The target is a bacterial glutaredoxin.

Target sequence: MSSVIVYTGILCGFCDRAKGLLKEKNIKFKEINIFEQPEKKDEMINLSGGRMTVPQIFIGNKHIGGWDDLYKLNNEGHLENILKSEGIE

Starting nanobody, numbered sequentially along the chain: QLQLVESGGGLVQAGGSMRLSCAASGSISHYIMGWHRQAPGKQRELVAAILGEIKIYDDSVKGRFTISRDNTKNTVYLQMNSLKVEDTAVYYCARIDYRGGGFRFYWGQGTQVTVSS

A model of the two together, with the target as the first chain:
């Protein structure tokens, strides 16, 4: 996958934070809302190796995790390198 | 055990109206309640949801469908107007529990809505 994907739901403050960080850094992403498409919850669980909560963030083929994982990655200065390594500009 | 029982489905001509009801065996007052539908060959998709005063509709039904609730009767309604053939689906009532970023769906048995041309 050559895209950033965020699995989200409704009433999800951490989902808002994750999307906000990506928008602030001008990173395009696709949002998949599992409240709107309930069967996408199974997809999220499968791709994340068992994570049952939103948000779940994928950069290309890498599962980043949730908000806390994305936040940590960004604060450590690694986010841009991961985007580049996954072919995302 | 929570039970959700849908009623009001059936056959209706295009342009017609139909009201679906969903009776819950327990309180719904602090939960997201919703209607999803599953058309032939498709996955379940959101039609409408309600939490308190907030109502959410899929774009395909805005202006035609209205969700409402009566918390004293533990009942959720879907008023469907100006029905189209593409509205044909099994309609499911849901109570959606949301905690800590997780969603748990509790589904009814579904009620068939068939819109004929």
């Amino acid at each position: 996958m050559s895209s950033v994907i965020v699995y989200t739901g409704i009433l999800c403050g951490f989902c808002d934070r994750a999307k906000g960080l990506l928008k602030e850094k001008n990173i395009k992403f696709k949002e998949i809302n599992i409240f709107e498409q309930p069967e996408k919850k199974d997809e999220m669980i499968n791709l994340s190796g068992g994570r049952m909560t939103v948000p779940q963030i994928f950069i290309g083929n890498k599962h980043i995790g949730g908000w806390d994982d994305l936040y940590k990655l960004n604060n450590e200065g690694h986010l841009e390198n991961i985007l580049k390594s996954e072919g995302i500009e | 055990q929570l039970q959700l029982v849908e009623s009001g489905g059936g056959l209706v001509q295009a342009g017609g109206s139909m009201r679906l009801s969903c009776a819950a065996s327990g309180s719904i007052s602090h939960y997201i309640m919703g209607w999803h539908r599953q058309a032939p060959g498709k996955q379940r998709e959101l039609v409408a949801a309600i939490l308190g005063e907030i109502k959410i509709y899929d774009d395909s039904v805005k202006g035609r469908f209205t969700i409402s609730r009566d918390n004293t009767k533990n009942t959720v309604y879907l008023q469907m107007n100006s029905l189209k053939v593409e509205d044909t689906a099994v309609y499911y009532c849901a109570r959606i529990d949301y905690r800590g970023g997780g969603f748990r769906f509790y589904w009814g048995q579904g009620t068939q809505v068939t819109v004929s041309s």

All structures and effects on binding here are a computational model's plausible guesses, not measurements.

Round 1 puts leucine in place of the binder's Tyr98, in CDR3, and the mutation is predicted to be tolerated. Tyrosine rests against the target's Leu11 and hydrogen bonds to its backbone. Leucine keeps only the nonpolar contact, which suggests that the bond adds little. The starting sequence remains the working design.

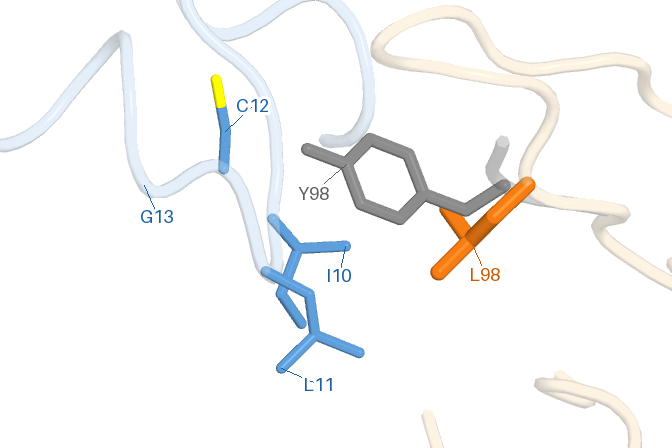
Leucine (orange) in place of Tyr98 (gray), with the target's Ile10, Leu11 and Cys12 in blue. Dashes in these pictures mark polar contacts in a single prediction; only those that persist from model to model count as bonds in the text.

In round 2, tryptophan in place of Phe103 in CDR3 is computed to be neutral. Like phenylalanine, it lies against the target's Gly9, Ile10 and Ile34, while its backbone hydrogen bonds to Lys41. The larger ring also reaches the target's Val54, to no evident benefit, and phenylalanine stays.

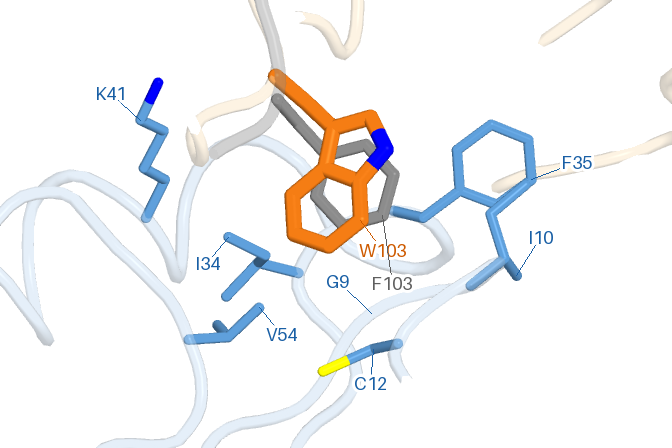
Tryptophan in place of Phe103, among the target's Gly9, Ile10, Ile34, Lys41 and Val54.

Round 3 tries methionine in place of Leu51 in CDR2, with little predicted effect on binding. Leucine only grazes the target's Leu11, whereas the longer methionine settles against it. This fuller contact is apparently not enough to matter, and the mutation is dropped.

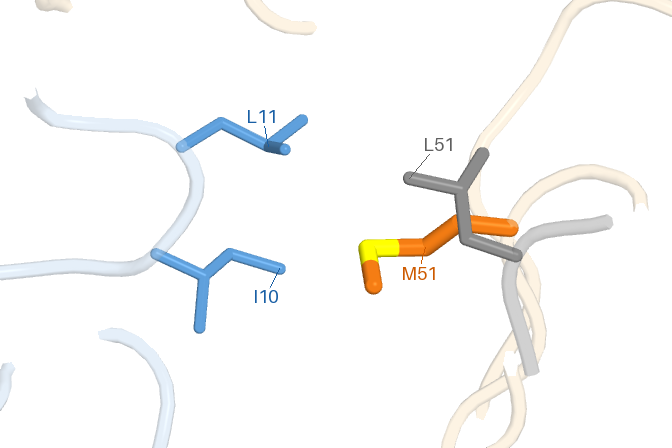
Methionine in place of Leu51, beside the target's Ile10 and Leu11.

Round 4 combines leucine in place of Phe103 with tyrosine in place of Phe105, and this CDR3 pair is predicted to diminish binding. In the working design, Phe103 covers the target's Gly9, Ile10 and Ile34, and Phe105 covers its Phe35 and Pro38. The variant cannot be placed reliably on the target, so its contacts are unknown and neither mutation can be singled out. Both phenylalanines stay.

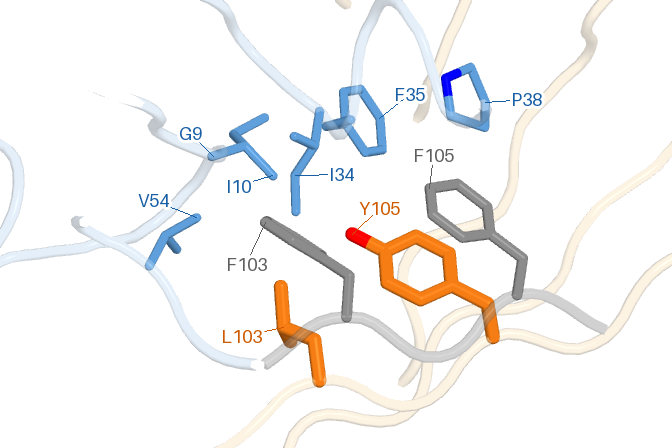
Leucine in place of Phe103 and tyrosine in place of Phe105, overlaid on the earlier design's pose near the target's Ile10, Ile34, Phe35 and Pro38.

Lysine in place of Gly102 in CDR3, in round 5, is predicted to be tolerated. Glycine makes only glancing contact with the target's Met52 and Thr53. Lysine leans on Met52, probably through the hydrocarbon part of its side chain, but brings no gain and is not kept.

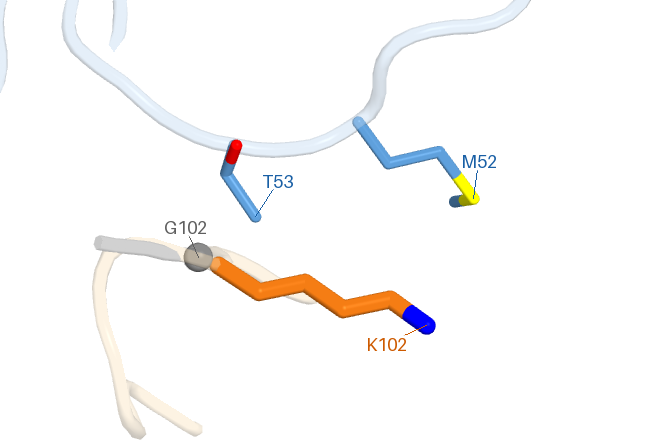
Lysine in place of Gly102, beside the target's Met52 and Thr53.

Isoleucine in place of Gly102, in round 6, is predicted to boost binding. It fits against both Met52 and Thr53 of the target, where glycine hardly reaches either and lysine engages only the methionine. A branched, nonpolar side chain seems to cover this stretch of loop better. Ile102 enters the working design.

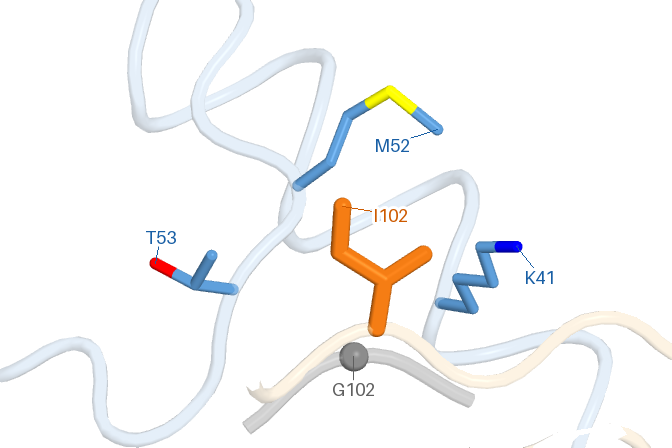
Isoleucine in place of Gly102, with the target's Lys41, Met52 and Thr53.

Round 7 puts asparagine in place of Tyr98 and is computed to make little difference. The short polar side chain gives up the hydrogen bond and close packing with the target's Leu11, merely brushing that residue and Ile10. Again the tyrosine's contacts look dispensable, though the working design stays as it is.

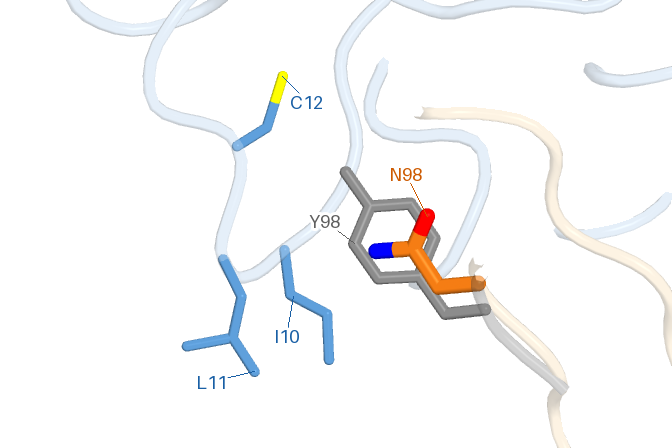
Asparagine in place of Tyr98, near the target's Ile10, Leu11 and Cys12.

Round 8 returns to tryptophan in place of Phe103, now next to Ile102, and the mutation is predicted to be damaging. In this working design, phenylalanine contacts the target's Phe35 and Val54 as well as Gly9, Ile10 and Ile34. With tryptophan, no dependable binding arrangement emerges, and it is set aside. Since the same mutation is neutral in round 2, Ile102 may leave the loop less freedom to accommodate a larger ring.

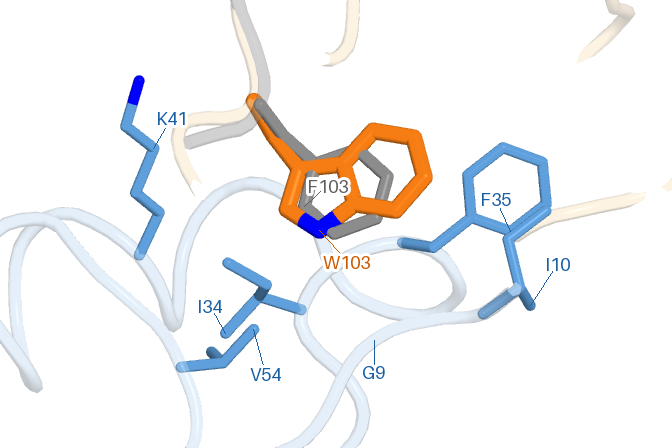
Tryptophan in place of Phe103, with the target's Gly9, Ile10, Ile34, Phe35 and Val54.

In round 9, aspartate in place of Arg104 in CDR3 is computed to be favorable. Arginine sits at the edge of contact with the target's Lys41, bringing like charges together. Aspartate forms a salt bridge with that lysine, the likely source of the gain, and is carried forward.

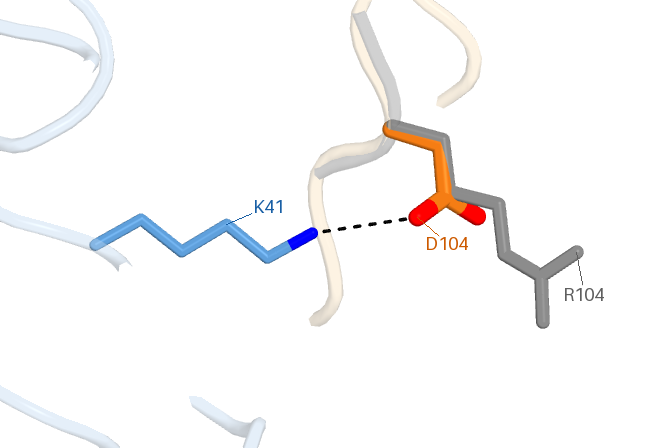
Aspartate in place of Arg104, beside the target's Lys41.

Round 10 pairs glutamate in place of Gly101 with serine in place of Asp104, and predicted binding is about unchanged. Glutamate preserves the backbone-to-backbone hydrogen bond with the target's Val54 and adds contact with its Phe14 and Thr53. Serine loses the salt bridge, and the binder's Tyr98 loses its hydrogen bond to the target's Leu11. Gains and losses may cancel, and neither mutation is adopted.

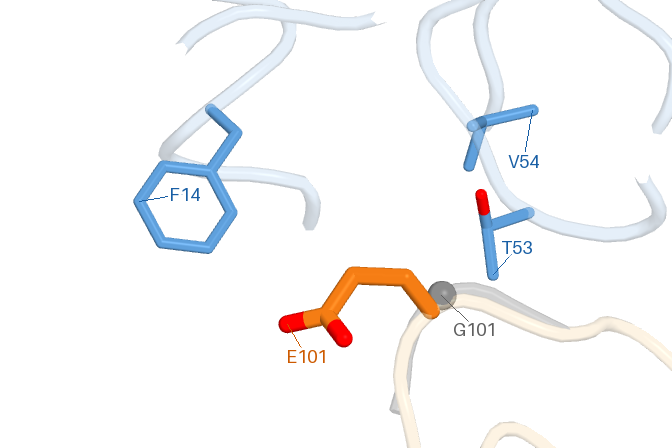
Glutamate in place of Gly101, near the target's Phe14, Thr53 and Val54.

Round 11 tries isoleucine in place of Tyr98, which is predicted to be advantageous. The packing and hydrogen bond at the target's Leu11 give way to packing against its Ile10. Because leucine and asparagine are both neutral here, and neither sits closely on Ile10, the benefit plausibly comes from shape and not from hydrophobicity alone. The working design takes Ile98.

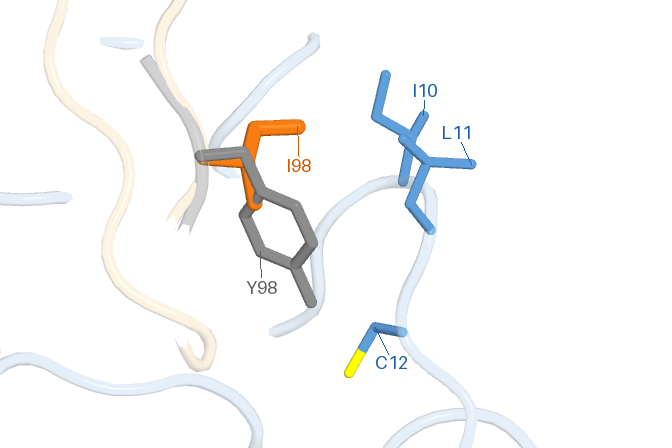
Isoleucine in place of Tyr98, near the target's Ile10, Leu11 and Cys12.

In round 12, isoleucine in place of Phe105 is predicted to diminish binding sharply. The phenyl ring lies against the target's Phe35 and Pro38, whereas isoleucine loses Phe35 and scarcely reaches Pro38. Aromatic rings pair well with both phenylalanine and proline, and a shorter, branched side chain probably cannot span them. Phe105 is retained.

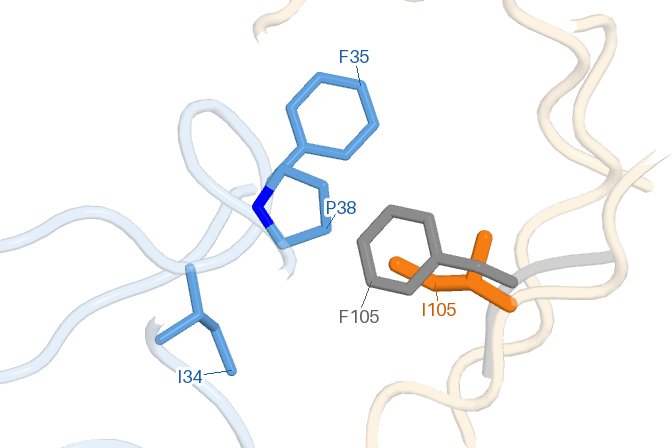
Isoleucine in place of Phe105, with the target's Ile34, Phe35 and Pro38.

Round 13 brings aspartate in place of Ile102 and arginine in place of Asp104, a combination computed to be neutral. The packing on the target's Met52 and Thr53 disappears and arginine finds no lasting partner, but Asp102 takes over the salt bridge to the target's Lys41. That lysine thus appears reachable from either position, although the contacts do not explain why the lost packing costs so little. The working design is unchanged.

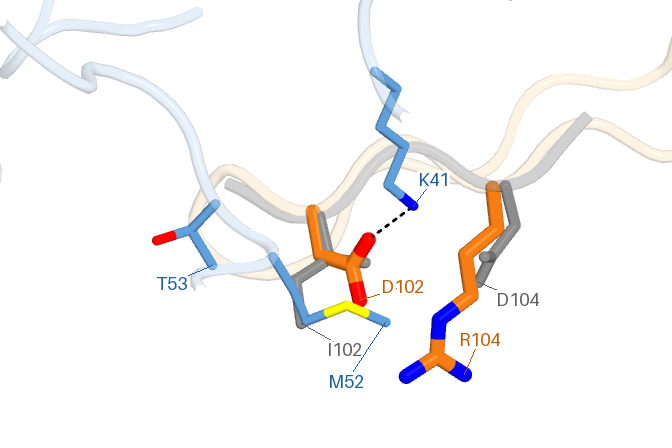
Aspartate in place of Ile102 and arginine in place of Asp104, with the target's Lys41, Met52 and Thr53.

Round 14 puts valine in place of Leu51 and arginine in place of Ile54, both in the binder's CDR2, and together they are predicted to boost binding. Valine nestles against the target's Ile10 and Leu11, where leucine only skims Leu11. The binder's position 54 has no consistent contact with the target before or after. Valine offers the more visible explanation, but neither mutation is tested alone, so the credit belongs to the pair. Both are kept.

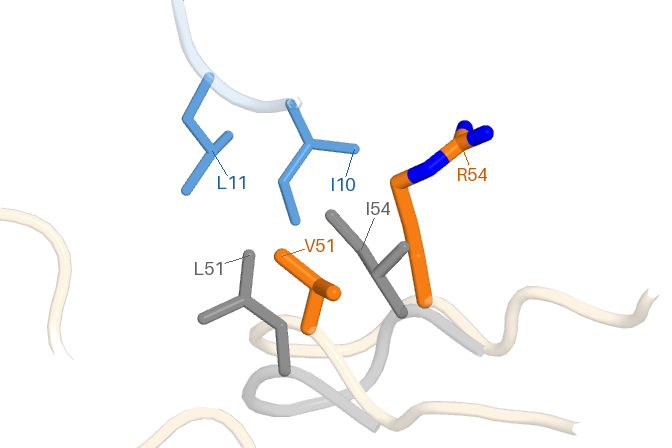
Valine in place of Leu51 and arginine in place of the binder's Ile54, with the target's Ile10 and Leu11.

In round 15, glutamine in place of Gly101 together with tyrosine in place of Phe103 is computed to be unfavorable. Glutamine keeps the backbone pairing with the target's Val54, adds a hydrogen bond to that backbone, and rests on Phe14, Thr53 and Val54. Tyrosine gains a hydrogen bond to the backbone of the target's Ile10 but loses touch with Phe35. The added contacts do not yield a better design, and both mutations are discarded.

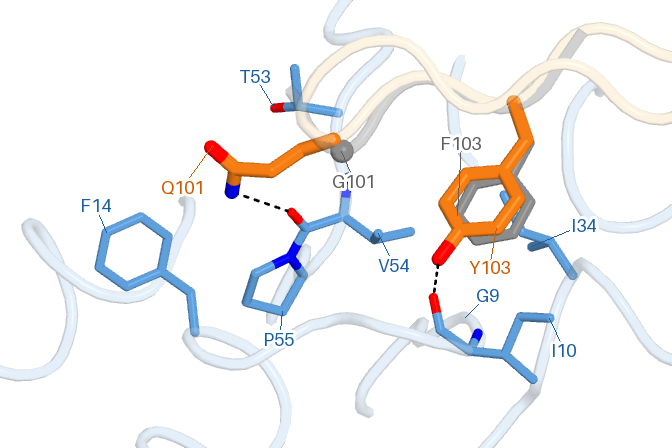
Glutamine in place of Gly101 and tyrosine in place of Phe103, among the target's Ile10, Phe14, Ile34, Thr53 and Val54.

Round 16 tests tyrosine in place of Phe103 alone, and it is predicted to be damaging. The ring stays against the target's Gly9, Ile34, Phe35 and Val54, and the backbone bond to Lys41 survives, but packing on Ile10 is exchanged for a hydrogen bond to its backbone. Burying a hydroxyl in this largely nonpolar site may cost more than the bond returns, which could also account for round 15. Phenylalanine stays.

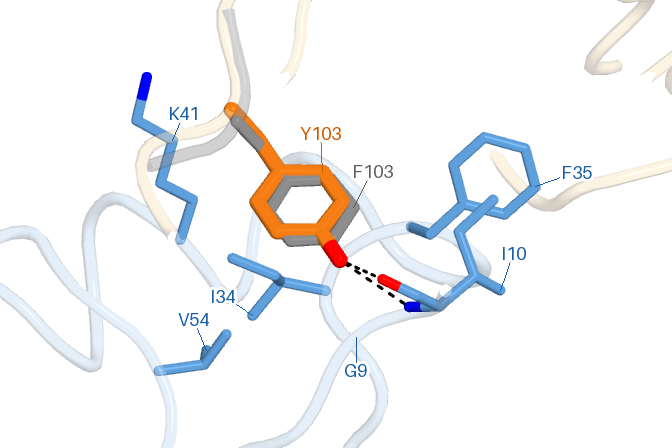
Tyrosine in place of Phe103, among the target's Gly9, Ile10, Ile34, Phe35 and Val54.

The best design is the working design from round 14, which differs from the start by Val51, Arg54, Ile98, Ile102 and Asp104. It is computed to be far more favorable than the starting nanobody, and its interface is predicted with confidence.

Final sequence: QLQLVESGGGLVQAGGSMRLSCAASGSISHYIMGWHRQAPGKQRELVAAIVGERKIYDDSVKGRFTISRDNTKNTVYLQMNSLKVEDTAVYYCARIDIRGGIFDFYWGQGTQVTVSS

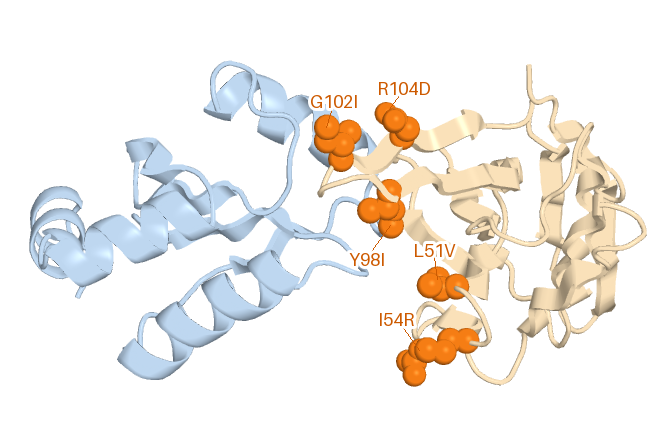
The whole final complex, with the target in pale blue, the binder in pale orange and the side chains that differ from the start as orange spheres.

The predictions favor a binder that surrounds the target's Phe35 and Pro38 with nonpolar side chains. The binder's Ile32, Leu46, Ala49 and Ile96 meet the phenylalanine, Trp107 meets the proline, and Phe105 spans both. Framework hydrogen bonds border this patch, from the binder's His36 to the backbone of the target's Phe35, and from the backbones of the binder's Arg44 and Leu46 to the target's Glu39 and Glu36, respectively. Of these binder positions only 105 is varied, and replacing its ring with isoleucine brings the largest predicted loss.

Elsewhere, the predictions favor phenylalanine at binder position 103 and branched nonpolar side chains nearby: isoleucine at 102 for the target's Met52 and Thr53, and isoleucine at 98 for its Ile10 and Leu11. Valine at 51 joins the latter patch, though its benefit is seen only together with Arg54. They also favor an acidic residue within reach of the target's Lys41, supplied here by Asp104. Glycine suffices at 101 for the backbone bond to the target's Val54.

The changes to avoid, by these predictions, are losing the aromatic ring at 105, putting tyrosine at 103 or tryptophan there alongside Ile102, and leaving arginine at 104 with no acidic partner for the target's Lys41. Extra hydrogen bonds or contacts do not by themselves signal stronger predicted binding.